User: How does a small binder suit a site that mixes aromatic rings, small polar groups and positive charges? The target is a bacterial DUF4417 domain-containing protein, and the design is a 72-residue minibinder.

Target sequence: MMKDKHSGIDTTQNAVLLSKKDQEKQSFFRWDILENAEIVGSHHHPKLKAITEIPNVKRLVTLNNAPYEKNPEECGLCFYTKDPVIERIWNNRNKYIKLIQRFPLVIGLDYSILCNMYYPQQDYNCWRNYVMTYWLQQIHPTVVPNAGYGGIETLPWTLDGMPTDSWLAVTSQGCFSDYVLKHAFLNGLHELVRQKHPRGIIVYGLFPEEWKDKFPVPIIVYKSYAQDKWGGS

Starting binder: MLKDVALYAAINVVEENASSDDPHVDVEVSGEVRDEEDGGKTGPYKVIFTKTPDSIEVELELGDFRKKKKLR

Reply: It has to cover nonpolar surface while leaving polar groups with partners. All structures and effects on binding here are computed predictions, not measurements. Each step is compared with the parent, the best design so far.

User: What happens on changing binder lysine 69 to tyrosine?

Reply: Computed binding goes down, so the parent stays. Lys69, on strand 4, lies against the target's Trp230. The variant cannot be placed reliably, so its contacts offer no explanation.

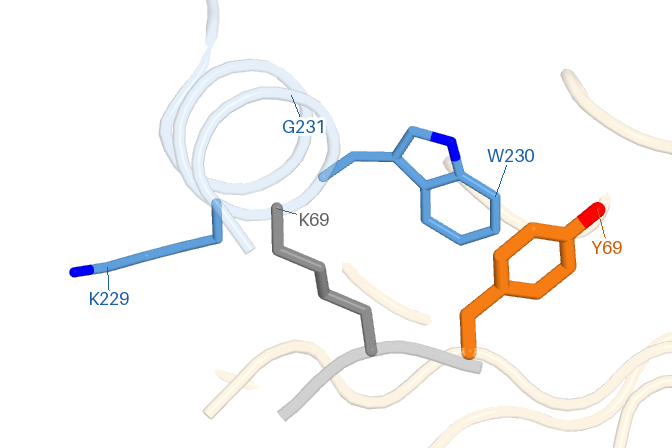
Lysine 69 to tyrosine near target Lys229 and Trp230, with the old side chain gray, the new one orange and target residues blue. Only one of the repeated predictions is pictured each time, with dashes for its possible hydrogen bonds; the description keeps to bonds found in a majority of the models.

User: And leucine 7 to asparagine?

Reply: This is predicted to be very helpful, and the variant becomes the parent. On helix 1, Leu7 rests against the target's Trp230, whereas Asn7 hydrogen-bonds to it. Tryptophan has polar atoms as well as a greasy ring, and giving one a partner plausibly explains the gain.

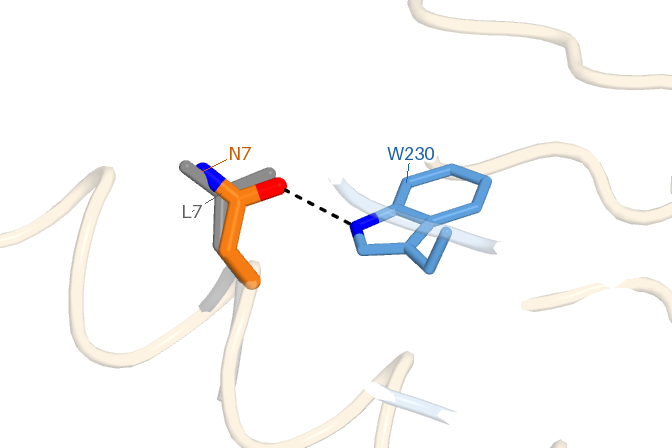
Leucine 7 to asparagine beside target Trp230.

User: What about leucine 60 to valine?

Reply: Computed binding falls sharply, and Leu60 stays. Both side chains reach the target's Trp230 from strand 3, but the shorter valine may fill the space less well. Elsewhere, binder Glu15 loses its hydrogen bond to target Gln173, while binder Lys69 gains one to the backbone of target Lys229.

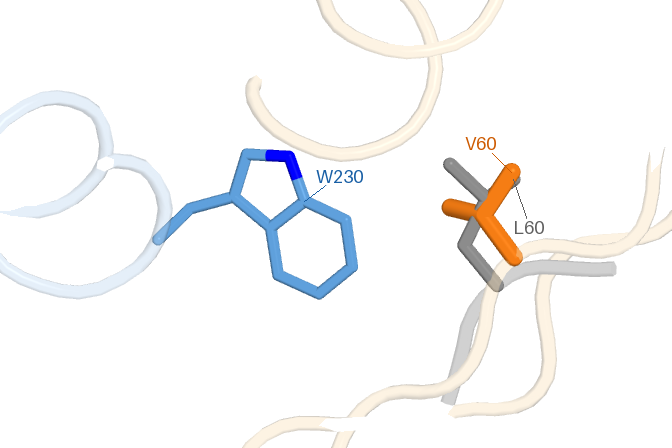
Leucine 60 to valine beside target Trp230.

User: Suppose a step combines tyrosine 8 to aspartate with threonine 50 to histidine?

Reply: The pair is predicted to be very harmful and is dropped. On helix 1, Tyr8 covers the target's Phe176, Ser177 and Leu206; Asp8 loses Ser177 and puts a charge beside the two nonpolar residues. Binder Val5 also leaves Ser177, and binder Glu15 loses its bond to target Gln173. Position 50, on strand 2, makes no lasting target contact either way, so suspicion falls on Asp8, though this step cannot separate them.

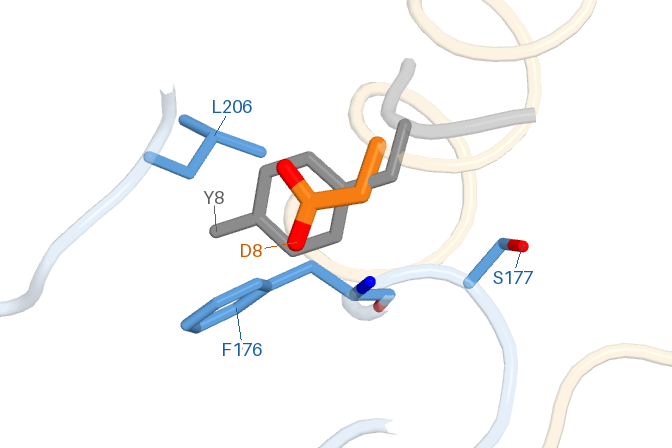
Tyrosine 8 to aspartate with target Phe176, Ser177 and Leu206.

User: How does leucine 71 to phenylalanine fare?

Reply: Computed binding goes up, and Phe71 joins Asn7 in the parent. Old and new side chains both lean on the target's Lys229 from strand 4. A broad ring may cover lysine's hydrocarbon stem better, even though binder Lys69 loses a hydrogen bond to the backbone of target Gly232.

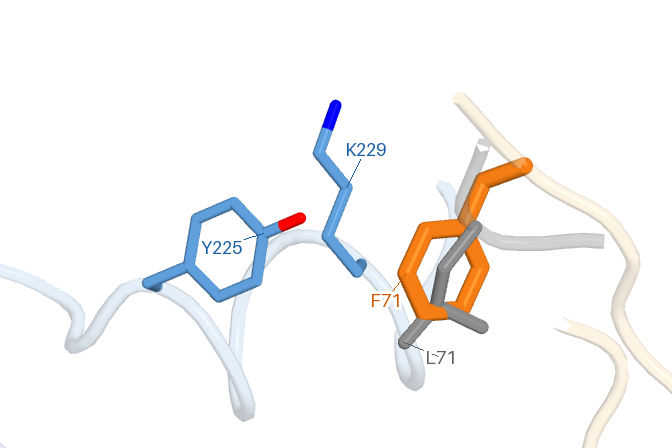
Leucine 71 to phenylalanine near target Tyr225 and Lys229.

User: And asparagine 12 to leucine?

Reply: The replacement is predicted to be very harmful, so Asn12 stays. Its amide, on helix 1, hydrogen-bonds to the target's Ser177. Leucine cannot do that and only grazes target Gly174 and Ser177, which probably accounts for the drop. Binder Val5 and Glu36 also lose their packing, although the backbone of binder Arg72 gains a bond to target Tyr225.

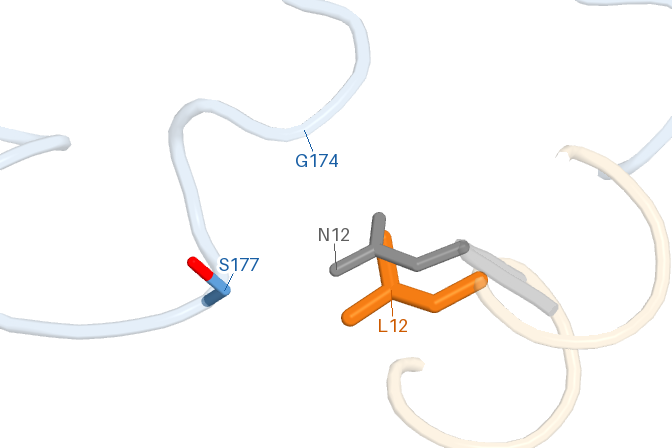
Asparagine 12 to leucine with target Gly174 and Ser177.

User: What does isoleucine 11 to lysine do?

Reply: Computed binding drops steeply, leaving the parent unchanged. Either residue on helix 1 sits against the target's Ala226, Gln227 and Trp230, so the likely cost is burying a charge where a branched hydrocarbon fits. Binder Tyr8 gains a hydrogen bond to the backbone of target Phe176, while binder Val5 loses its contact.

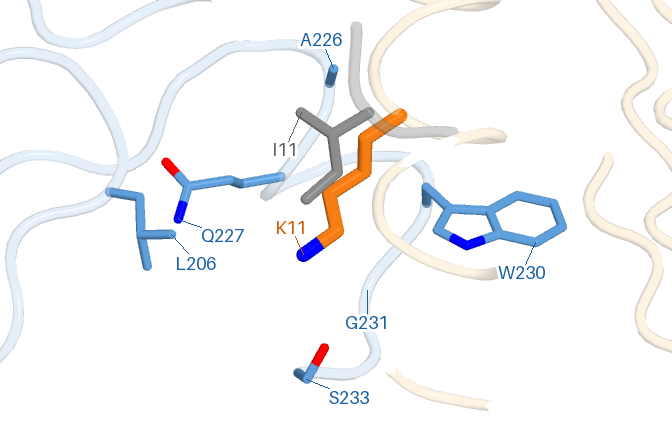
Isoleucine 11 to lysine among target Ala226, Gln227 and Trp230.

User: And lysine 67 to arginine?

Reply: It is predicted to be harmless but brings no gain, so Lys67 stays. From strand 4, both residues lie along the target's Trp230 and hydrogen-bond to its backbone. Either long, positive side chain seems able to do the job.

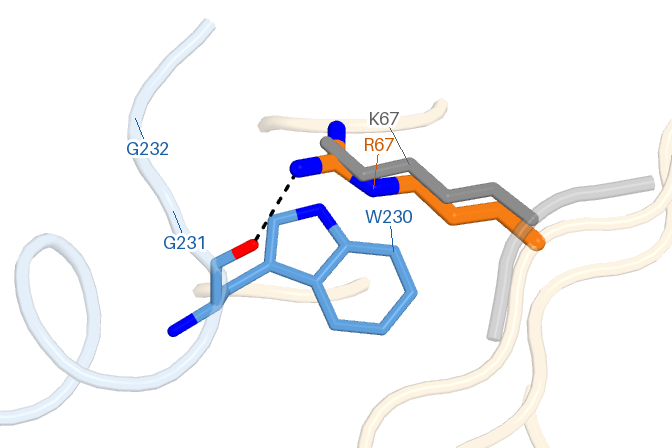
Lysine 67 to arginine near target Trp230, Gly231 and Gly232.

User: What about tyrosine 8 to glutamate?

Reply: Computed binding goes down, and Tyr8 is retained. Like aspartate, glutamate still meets the target's Phe176 and Leu206 but loses Ser177, as does binder Val5. Binder Lys69 regains its bond to target Gly232. Both acidic variants suggest that this largely nonpolar patch prefers a ring to a carboxylate.

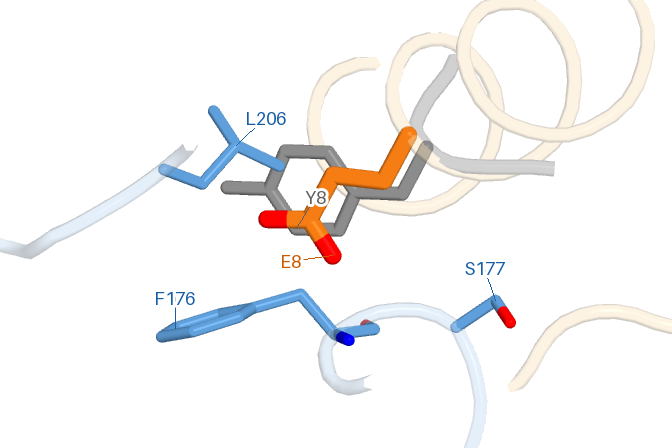
Tyrosine 8 to glutamate with target Phe176, Ser177 and Leu206.

User: How about phenylalanine 71 to methionine?

Reply: That is predicted to be harmful, so Phe71 remains. Methionine keeps the contact with target Lys229 and even adds Trp230. Since phenylalanine outperforms both leucine and methionine, a flat, rigid surface may matter more here than reaching another neighbor.

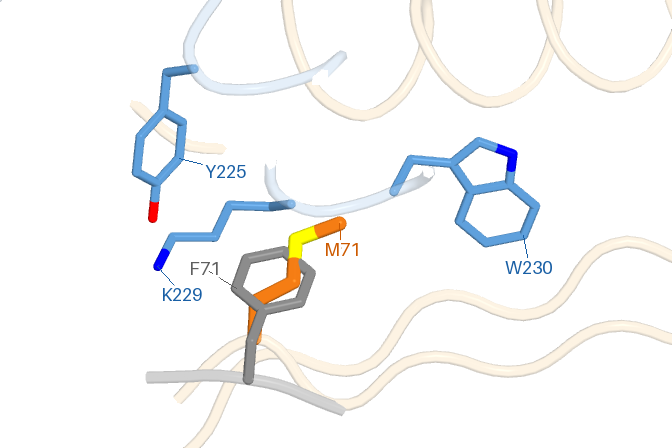
Phenylalanine 71 to methionine near target Tyr225, Lys229 and Trp230.

User: What comes of isoleucine 11 to tyrosine together with asparagine 12 to arginine?

Reply: Computed binding goes far down, and neither is kept. Tyr11 retains isoleucine's partners and adds target Leu206, but Arg12 merely brushes target Gly174 and Ser177, without the hydrogen bond. Among other shifts, binder Glu16 loses its salt bridge to target Lys82. Two bulkier residues may unseat the helix, though their shares of the loss are unknown.

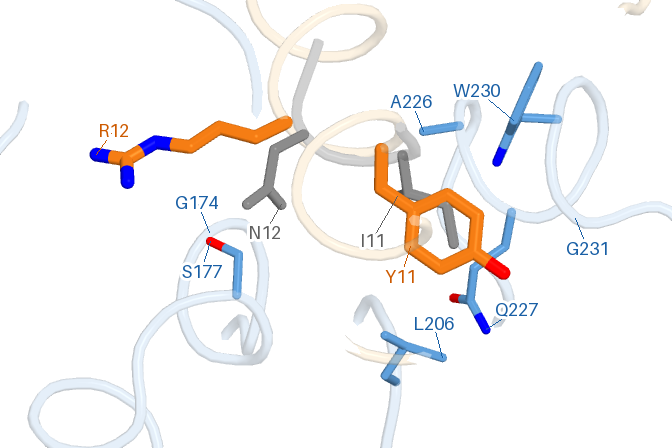
Isoleucine 11 to tyrosine and asparagine 12 to arginine, with target Ser177, Leu206 and Trp230.

User: And serine 19 to aspartate?

Reply: Computed binding is essentially level, and the parent keeps Ser19. This loop serine skims the target's Asn64, Thr81 and Lys82, while aspartate hydrogen-bonds to Asn64 and Thr81. The new bonds perhaps only repay the cost of stripping water from a charge.

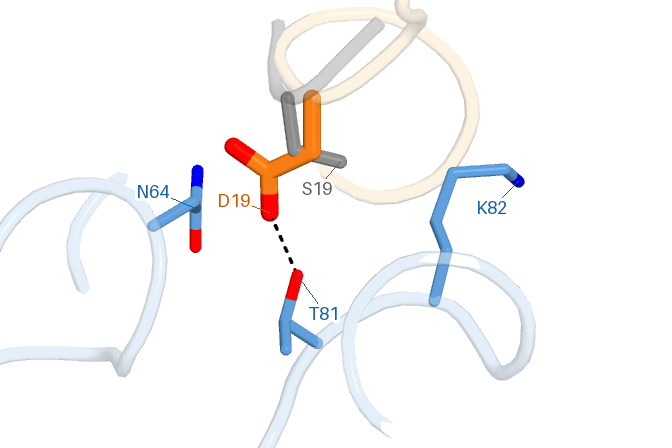
Serine 19 to aspartate near target Asn64, Thr81 and Lys82.

User: What about valine 14 to isoleucine plus alanine 18 to glutamate?

Reply: Together they are predicted to be helpful, and both enter the parent. On helix 1, Ile14 keeps valine's contact with target Ala226 and extends to Trp230. In the loop, Ala18 hardly reaches target Tyr225, whereas Glu18 lies against it and hydrogen-bonds to target Asn64, which binder Ser19 now also rests on. Longer reach may help at either position; neither is tested alone.

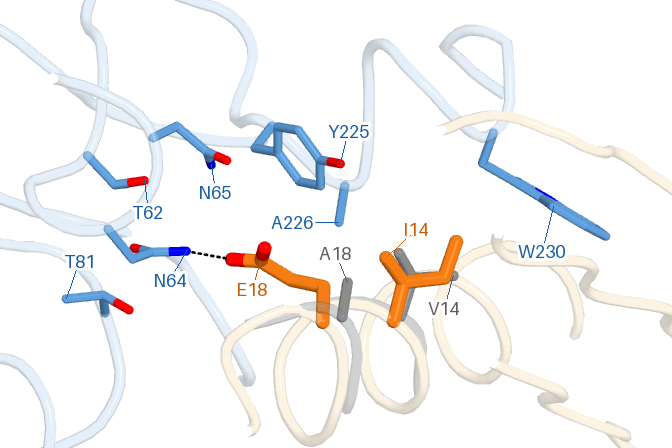
Valine 14 to isoleucine and alanine 18 to glutamate, with target Asn64, Tyr225, Ala226 and Trp230.

User: And glutamate 15 to leucine with leucine 60 to isoleucine?

Reply: This step is predicted to be very harmful and is discarded. On helix 1, Glu15 touches the target's Gln173 and Ala226, but Leu15 keeps only Gln173. Ile60 still meets target Trp230. Binder Glu36 and Glu37 come away from target Tyr179, and Glu37 loses its salt bridge to target Lys182. Isoleucine, like valine, branches near the backbone and may fit position 60 poorly, but either replacement could be responsible.

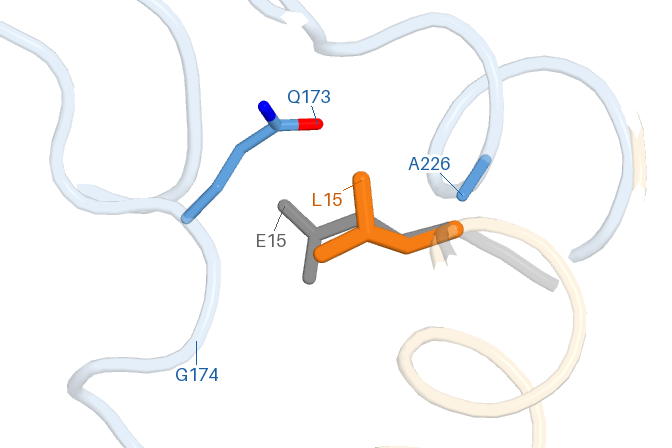
Glutamate 15 to leucine near target Gln173, Gly174 and Ala226.

User: What happens with glutamate 16 to aspartate and arginine 72 to lysine?

Reply: The pair is predicted to be harmless, without improving on the parent, which stays. On helix 1, Asp16 preserves the salt bridge to target Lys82, suggesting that either acid serves. At the chain's end, Lys72 has no stable target contact, losing the backbone hydrogen bond that Arg72 makes to target Tyr225.

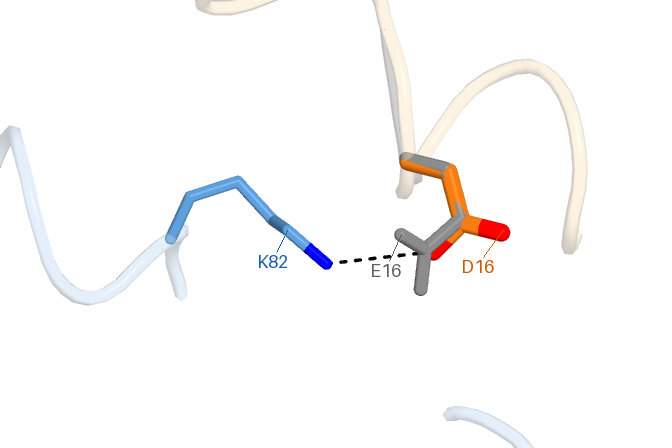
Glutamate 16 to aspartate beside target Lys82.

User: Which design comes out best overall?

Reply: The one carrying Asn7, Ile14, Glu18 and Phe71. Its computed binding is far above the start's, and its interface is modelled with confidence.

Final binder: MLKDVANYAAINVIEENESSDDPHVDVEVSGEVRDEEDGGKTGPYKVIFTKTPDSIEVELELGDFRKKKKFR

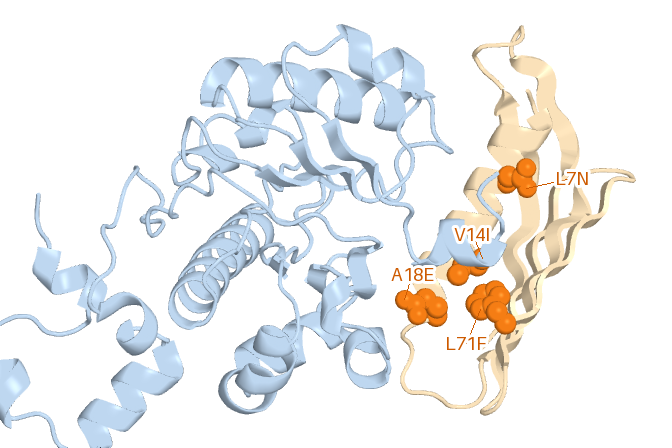
The final complex, with the target pale blue, the binder pale orange and side chains that differ from the start as orange spheres.

User: So what does this target want from a binder?

Reply: The predictions favor enclosing the target's Trp230 with nonpolar side chains, including binder Ile11 and Leu60, while Asn7 and either lysine or arginine at 67 supply hydrogen bonds. They favor rings at binder positions 8 and 71, against target Phe176 and Lys229 respectively, and a small amide at 12 for target Ser177. Binder Ile14 and Glu18 are favored as a pair. Acids at binder positions 16, 21 and 37 meet the target's Lys82, Arg88 and Lys182, though their individual worth is untested.

The predictions argue against acids at binder position 8, lysine at 11, giving up the hydrogen bond at 12, shortening Leu60, and tyrosine at 69.